User: The target is the regulatory protein RecX from Paraglaciecola, and the binder is a 92-residue minibinder.
Target sequence: MAENNIKIIKHTITRLLARREHSKSELFKKLIERDFEPDECRQWIAKFCESNIQSDQRFTESLIRTRTGKGVGQRRILQELKEHDIDPDVIANMFKEAQIDWFELAKKVFIKRFSEEAGTDWKARQKQQRFMYYRGFSQEQISYALESVEK
Starting binder, the first working design: MSLEERLDIYIKEVLKKNGGKYSEEAFIQVIVGFRRYVQKNPLSKEELKKFQKALREFAKAFASKLPDDESEDIIEFFPELVEEMRFSEEDQ

Backbone model:
Amino acid sequence: MAENNIKIIKHTITRLLARREHSKSELFKKLIERDFEPDECRQWIAKFCESNIQSDQRFTESLIRTRTGKGVGQRRILQELKEHDIDPDVIANMFKEAQIDWFELAKKVFIKRFSEEAGTDWKARQKQQRFMYYRGFSQEQISYALESVEK
Amino acid sequence: MSLEERLDIYIKEVLKKNGGKYSEEAFIQVIVGFRRYVQKNPLSKEELKKFQKALREFAKAFASKLPDDESEDIIEFFPELVEEMRFSEEDQ
Repeated sequence: MAENNIKIIKHTITRLLARREHSKSELFKKLIERDFEPDECRQWIAKFCESNIQSDQRFTESLIRTRTGKGVGQRRILQELKEHDIDPDVIANMFKEAQIDWFELAKKVFIKRFSEEAGTDWKARQKQQRFMYYRGFSQEQISYALESVEK
Repeated sequence: MSLEERLDIYIKEVLKKNGGKYSEEAFIQVIVGFRRYVQKNPLSKEELKKFQKALREFAKAFASKLPDDESEDIIEFFPELVEEMRFSEEDQ
């Protein structure tokens, strides 16, 4: 019955948000995967957003915090946030509020990963550059990390 | 301050924002909102068990103040919700 489907949609959104923050787009995708009616999903996501139970702003802040804690650079975090269709102004504001020193984060990540690998030859340097780039750091941040540990 | 005392304060805040009205929406606000609080103040395993017990007692007391249809909804749903809750961001 339609009443039971509405109850299940509400319970599913609540269960997902009880585990962690979710973006509106992530909630929509998970509900559609469960074959719920799209217009009903949009309506209930909007209601959870209006009541501030769901927030793209809190999701963004949480993602930035979680990813930087795992040593992920700004470029990759930005890519993830764009995939969630987060408003660019929200993204900019949350990065500004986080006040992350990306250069020091890159240095910390580099030291943690390569502190026991003293190689400075071409192959070692190429491996180090590729790892740091994959993590989402800029060339300037990578260079800073390399120079900081060498002298 | 104990975790139960912090939960009670938060419940009162949510009810105040809702004009003192008990509703399923207010219940959801308490549960989801308090999860955010706990994520900033991680619990030990012993504290987590005490917290889950306090939440079950809260759900029963809260449901008793709702219309029967909303009360049944909370009673049916809440045990599953407690089992789904995560209080650490590292689980993501």
Every structure and every verdict here is computed, not measured at the bench. Step 1 makes three edits: I28K on helix 2, E84D on helix 4 and R86E in the loop after it. What happens?

Model: Predicted binding is greatly reduced, so the working design stays as it is. There, binder Ile28 packs against the target's Thr14 and Ile53, Glu84 packs on target Arg15 and forms a salt bridge with Arg19, and Arg86 lies against Arg19 despite the like charge. With the edits, the model finds no pose it trusts, so new contacts can't be read. Lysine's charge beside greasy Ile53 is one plausible cost, but the three edits can't be separated.

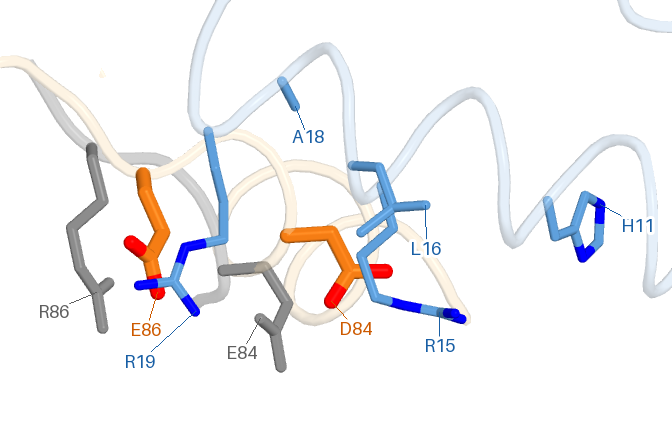
Edits E84D and R86E laid onto the earlier design's pose, near target Arg15 and Arg19; old side chains are gray, new ones orange and target residues blue. Only one of the repeated predictions is pictured each time, with dashes for its possible hydrogen bonds; the description keeps to bonds found in a majority of the models.

User: Step 2 pairs E25H and Q29Y on helix 2 with L81A on helix 4. Does that help?

Model: No, predicted binding is reduced and all three edits are dropped. Glu25 only grazes the target's Ser51, while Gln29 packs on Ile53 and Leu81 on Thr14 and Ala18. The new pose is again too uncertain to read. Alanine is much smaller than leucine, so lost packing at position 81 may contribute.

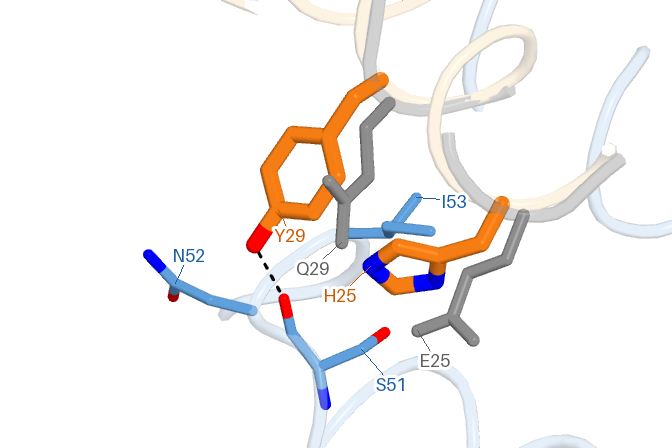
Edits Q29Y and E25H beside target Ser51, Asn52 and Ile53.

User: Step 3 tries I28F and R36H on helix 2, plus E76F on helix 4. How does it fare?

Model: The model expects much weaker binding, and nothing is carried forward. Ile28 has the packing on target Thr14 and Ile53 described above, Arg36 packs on Arg58 although both are positive, and Glu76 has no lasting contact with the target. No dependable pose emerges. Phenylalanine may be too bulky for the place Ile28 fills, though the other edits could also be at fault.

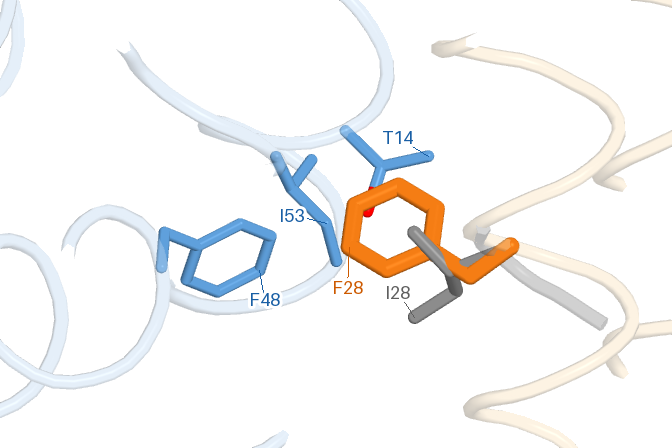
Edit I28F beside target Thr14, Phe48 and Ile53.

User: In step 4 the edits are E24D and V32A on helix 2 and E76R on helix 4. What is the verdict?

Model: A large drop in predicted binding, so the working design is unchanged. Glu24 forms a salt bridge with the target's Lys10, and Val32 packs on Leu17 and Ile53. What replaces those contacts is unclear, because the pose isn't reliable. Asp24 keeps the negative charge, whereas Ala32 gives up greasy bulk, which may be part of the loss.

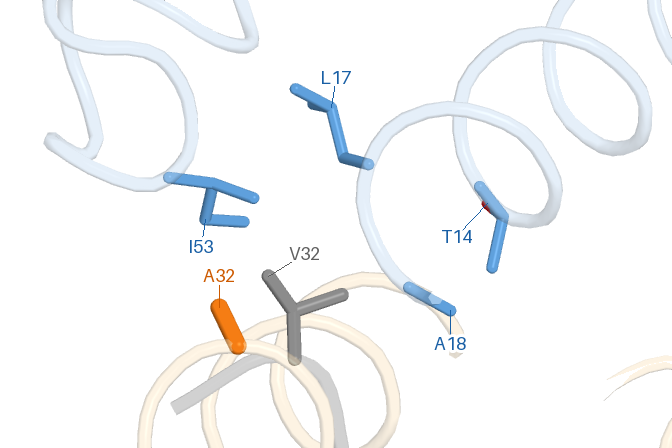
Edit V32A beside target Leu17, Ala18 and Ile53.

User: Step 5 brings in three tyrosines: E24Y and R36Y on helix 2, E84Y on helix 4. Better or worse?

Model: Predicted binding is improved, and all three join the working design. Tyr24 gives up the salt bridge with target Lys10 but packs on that residue and hydrogen-bonds to Thr14. Tyr36 still packs on Arg58 and adds a hydrogen bond to Glu61. Tyr84 keeps the packing on Arg15 but loses the salt bridge with Arg19. Tyrosine's mix of aromatic surface and polar hydroxyl probably suits this polar, charged face, though no single edit can be credited.

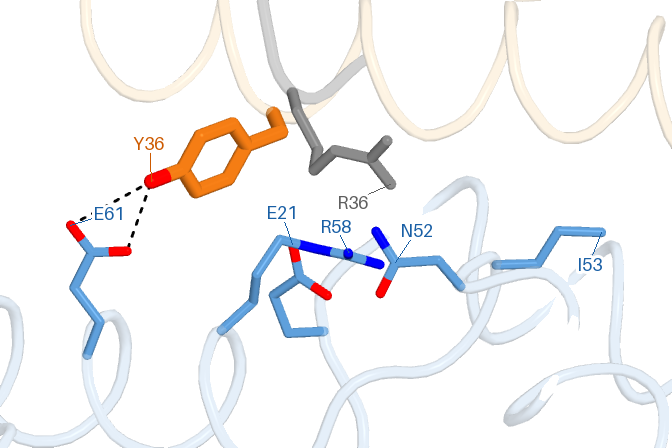
Edit R36Y beside target Arg58 and Glu61.

User: Step 6 swaps one acid for the other at two places: D73E on helix 4 and E89D in the final loop. Does it matter?

Model: It does: predicted binding is improved again, and both edits are kept. Glu73 holds the salt bridge with target Lys10 and the hydrogen bond to His11 that Asp73 had, and adds packing on His11. Asp89 retains the salt bridge with Arg65 and the packing on Thr66. Glutamate's longer side chain may explain the extra contact at 73, but the gain belongs to the pair.

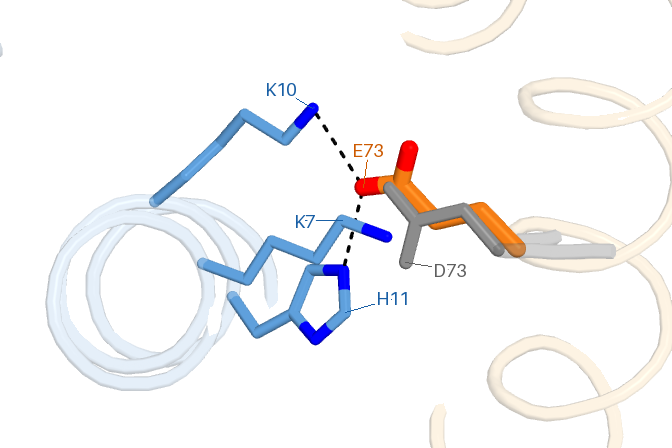
Edit D73E beside target Lys7, Lys10 and His11.

User: Step 7 combines V32F and K40N on helix 2 with D89G in the final loop. What now?

Model: Predicted binding falls sharply, and the edits are discarded. Phe32 actually touches more of the target than Val32 did, reaching Thr14 and Ala18 as well as Leu17 and Ile53. Elsewhere, Asn40 loses Lys40's packing on Glu61, and Gly89 loses Asp89's contacts with Arg65 and Thr66. Since glycine has no side chain to offer a charge, the missing salt bridge may outweigh the added packing.

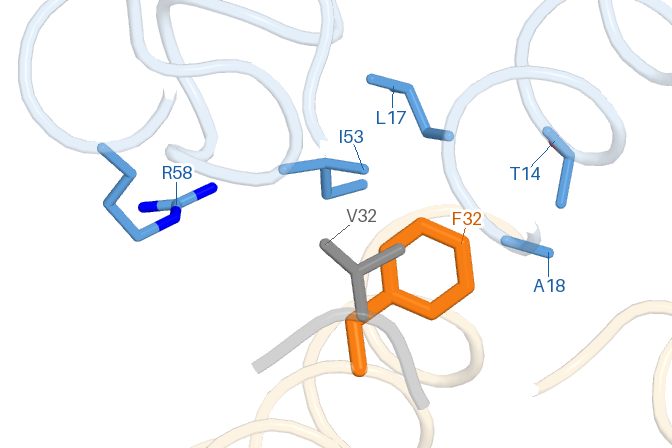
Edit V32F beside target Thr14, Leu17, Ala18 and Ile53.

User: Step 8 makes two conservative edits on helix 2, E25D and R35K. Are they tolerated?

Model: They aren't; a large reduction in predicted binding leaves the working design in place. Residue 25 only grazes the target before and after. Arg35, however, hydrogen-bonds to the backbone of target Leu17 and Ala18, packs on Ala18 and Arg20, and pairs with Glu21. Lys35 keeps only the packing on Ala18. Both are positive, but arginine can make more hydrogen bonds at once, which probably matters here.

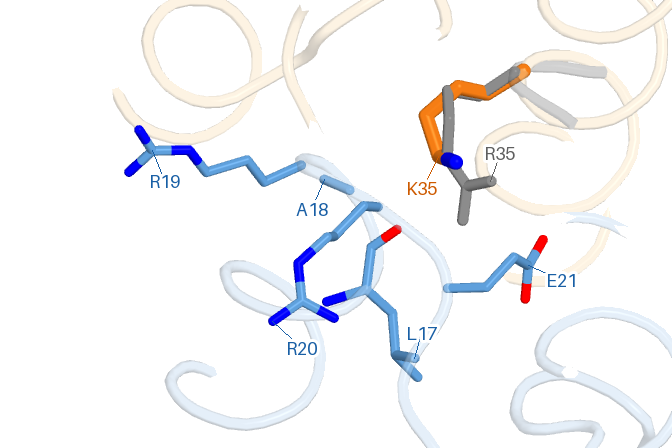
Edit R35K beside target Leu17, Ala18, Arg20 and Glu21.

User: Step 9 places methionines on helix 4, E73M and F77M, and makes D89E in the loop. Is that an advance?

Model: It's a setback: predicted binding is reduced, and none of the edits is retained. Met73 still packs on target His11 but loses the salt bridge with Lys10. Phe77's packing on His11, Thr14 and Arg15 dwindles to a slight touch on Ala18 from Met77, and Glu89 makes no steady contact. The whole pose shifts too. Losing a charge and an aromatic ring together is a likely cause.

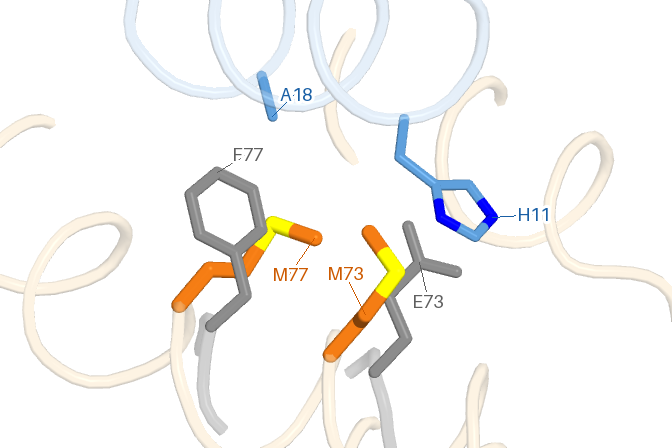
Edits E73M and F77M, with the old binder laid onto the new pose, beside target His11 and Ala18.

User: Step 10 has E25R and Y36A on helix 2 and D91Q in the final loop. What does the model say?

Model: Much weaker predicted binding, so the working design stands. Tyr36 packs on target Glu21 and Arg58 and hydrogen-bonds to Glu61; Ala36 merely brushes Glu21. Arg25 gains packing on Ser51, while residue 91 has only a faint contact either way. Alanine can supply neither the ring nor the hydroxyl, a probable factor in the loss.

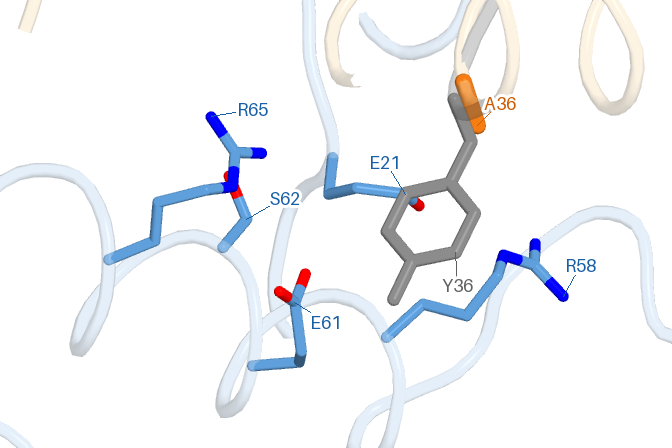
Edit Y36A beside target Glu21, Arg58 and Glu61.

User: Step 11 pairs K40R on helix 2 with E90F in the final loop. Does the pair pay off?

Model: Not by the model's reckoning: predicted binding is reduced, and both edits are left out. Yet the contacts look richer. Arg40 forms a salt bridge with target Glu61, though it also sits near the like-charged Arg65. Phe90, where Glu90 had no steady contact, packs on Arg20, Phe59, Ser62, Leu63 and Thr66. These contacts don't explain the result.

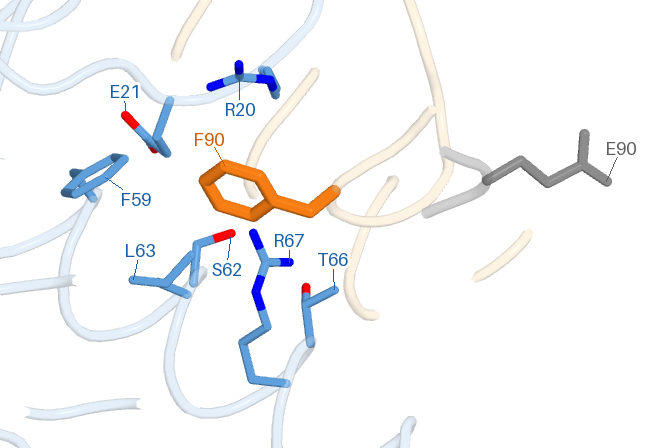
Edit E90F, with the old binder laid onto the new pose, beside target Arg20, Phe59, Ser62, Leu63 and Thr66.

User: Step 12 trims helix 2 with Q29A and K40Q. Can it spare those side chains?

Model: Apparently not, as predicted binding is greatly reduced and the edits go no further. Gln29 hydrogen-bonds to the backbone of target Ser51 and packs on Ile53, whereas Ala29 only skims both. Gln40 likewise keeps just a trace of Lys40's packing on Glu61. Alanine's side chain can't hydrogen-bond, which may account for part of the drop.

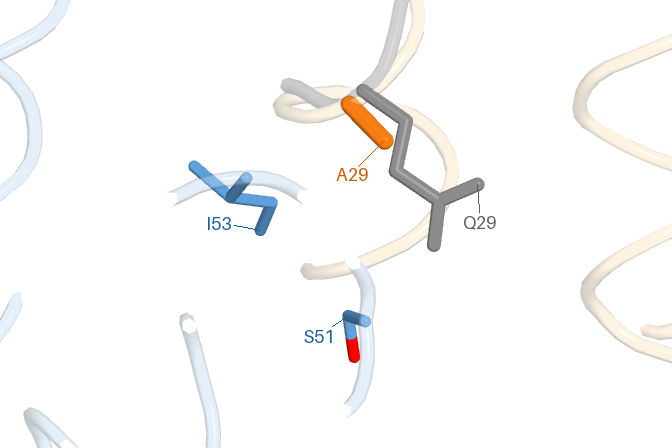
Edit Q29A beside target Ser51 and Ile53.

User: Step 13 returns to E90F, this time with I75G on helix 4. Is the outcome different?

Model: Predicted binding is reduced once more, and neither edit is adopted. Phe90 packs on the same five target residues as in step 11. Residue 75 has no steady target contact as isoleucine or glycine, so any harm there would be indirect. Glycine tends to loosen helices, which might be the reason.

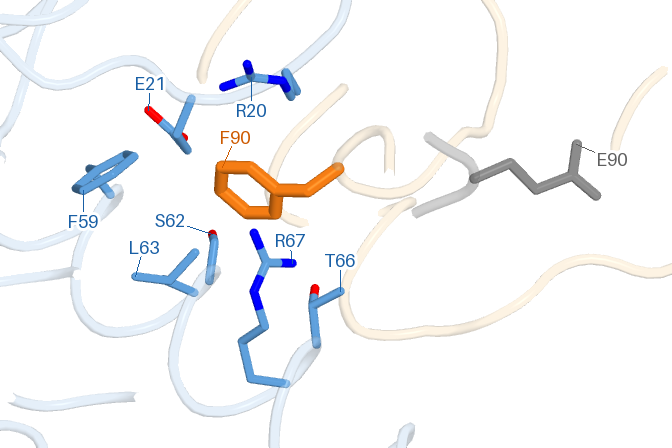
Edit E90F from step 13, with the old binder laid onto the new pose, beside target Arg20, Phe59, Ser62, Leu63 and Thr66.

User: Step 14 replaces two of the tyrosines, with Y36I on helix 2 and Y84E on helix 4. What follows?

Model: The working design keeps its tyrosines, because predicted binding is reduced without them. Ile36 still packs on target Arg58 but loses the packing on Glu21 and the hydrogen bond to Glu61. Glu84, the starting residue, packs on Arg15 just as Tyr84 does. Isoleucine has no polar group to offer Glu61, a likely part of the cost.

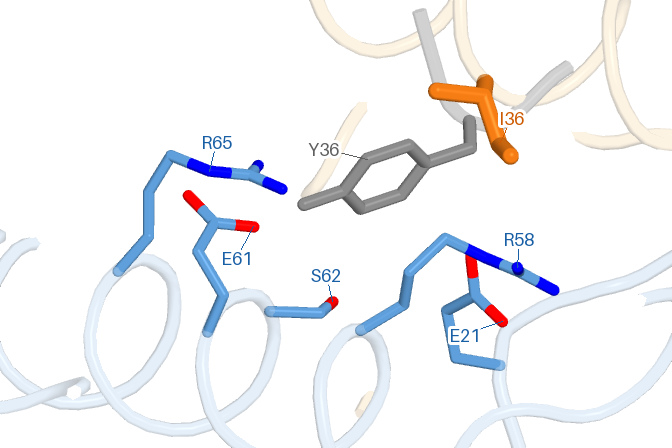
Edit Y36I beside target Glu21, Arg58 and Glu61.

User: Step 15 tests E90F again, now alongside I74Y on helix 4. Where does that lead?

Model: To improved predicted binding, and both edits enter the working design. Ile74 had no steady target contact; Tyr74 packs on His11 and hydrogen-bonds to it. Phe90 now packs on Thr66 alone, a smaller footprint than before. Since predicted binding fell when E90F came in two other pairings, Tyr74's new contacts may be what helps, but no step tests I74Y by itself.

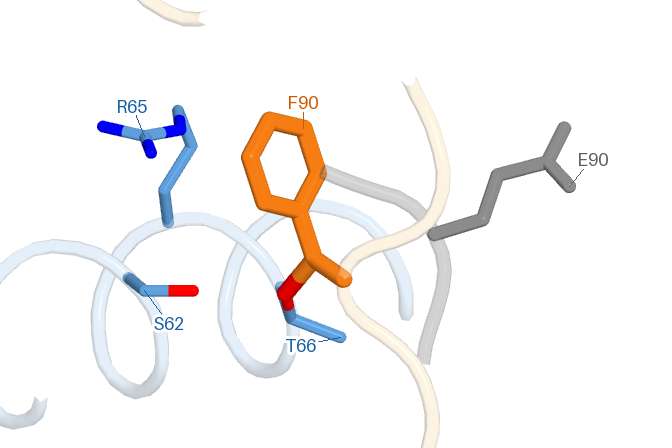
Edit E90F from step 15, with the old binder laid onto the new pose, beside target Ser62, Arg65 and Thr66.

User: Step 16 makes F77L on helix 4 and D89A in the final loop. Is leucine enough at 77?

Model: It seems not to be: predicted binding is reduced, and the working design is kept. Phe77 packs on target His11, Thr14 and Arg15, but Leu77 reaches only His11. Tyr74 loses its contacts with His11 as well. Residue 89 has no steady contact in either version, so the smaller, non-aromatic side chain at 77 is the likelier problem.

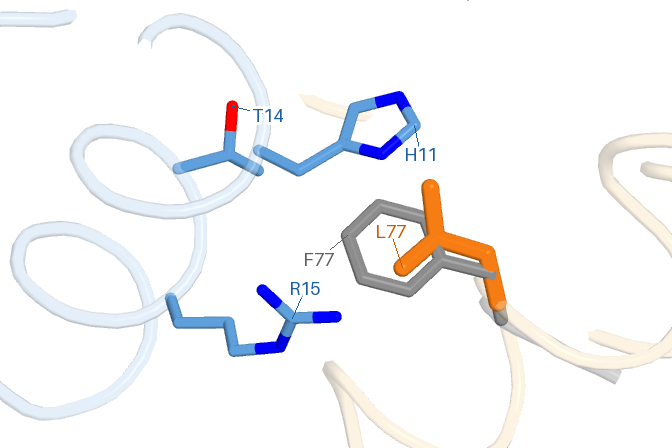
Edit F77L beside target His11, Thr14 and Arg15.

User: Step 17 changes two residues in the final loop, R86M and F90P. What is the result?

Model: Predicted binding drops a long way, and both edits are rejected. Arg86 packs on target Arg19 and joins it backbone to backbone; Met86 has no steady contact. Pro90 keeps the packing on Thr66 and gains a backbone hydrogen bond to Arg20. The losses at 86 may therefore weigh more, though the edits were made together.

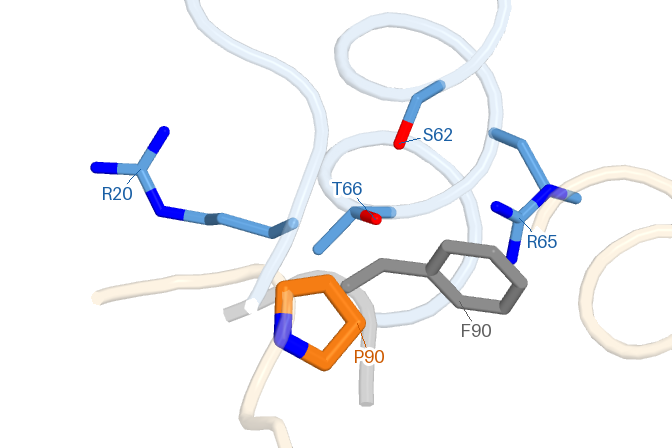
Edit F90P beside target Arg20 and Thr66.

User: Which design is the overall best?

Model: The one from step 15, carrying E24Y, R36Y, D73E, I74Y, E84Y, E89D and E90F. Its predicted binding is far better than the start's, and the model is confident of its interface.
Final design: MSLEERLDIYIKEVLKKNGGKYSYEAFIQVIVGFRYYVQKNPLSKEELKKFQKALREFAKAFASKLPDDESEEYIEFFPELVEYMRFSDFDQ

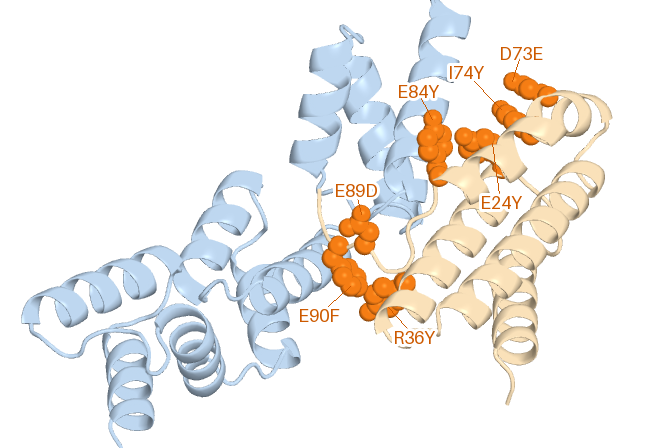
The whole final complex, with the target pale blue, the binder pale orange and the side chains changed from the start shown as orange spheres.

User: So what does this target want from a binder?

Model: The predictions favor two helices that combine greasy packing with well-placed polar groups. On helix 2, Ile28 and Val32 suit the area around target Thr14, Leu17 and Ile53; smaller, larger or charged replacements there all came in steps that lost ground. Gln29 serves Ser51 and Ile53. Arg35 is the clearest case for keeping a residue, since its only companion edit touched little. Tyr24 and Tyr36 suit the mixed surface of Lys10, Thr14, Arg58 and Glu61, and Lys40 can pair with Glu61.

On helix 4, an acid at 73 answers the target's Lys7 or Lys10, Tyr74 meets His11, and an aromatic at 77 covers His11, Thr14 and Arg15 better than methionine or leucine. Leu81 adds packing on Thr14, Arg15 and Ala18. Glu80 pairs with Arg15 but was never varied. Tyr84 is favored, though only as part of a group.

In the final loop, Arg86 is worth keeping despite facing Arg19. Phe90 depends on its partners, and the value of Asp89 is unsettled. The things to avoid are trimming contact residues to alanine, putting charge at 28, and trusting added contacts alone: steps 7 and 11 gained some and still lost predicted binding. Most edits came in groups, so these remain leanings, not rules.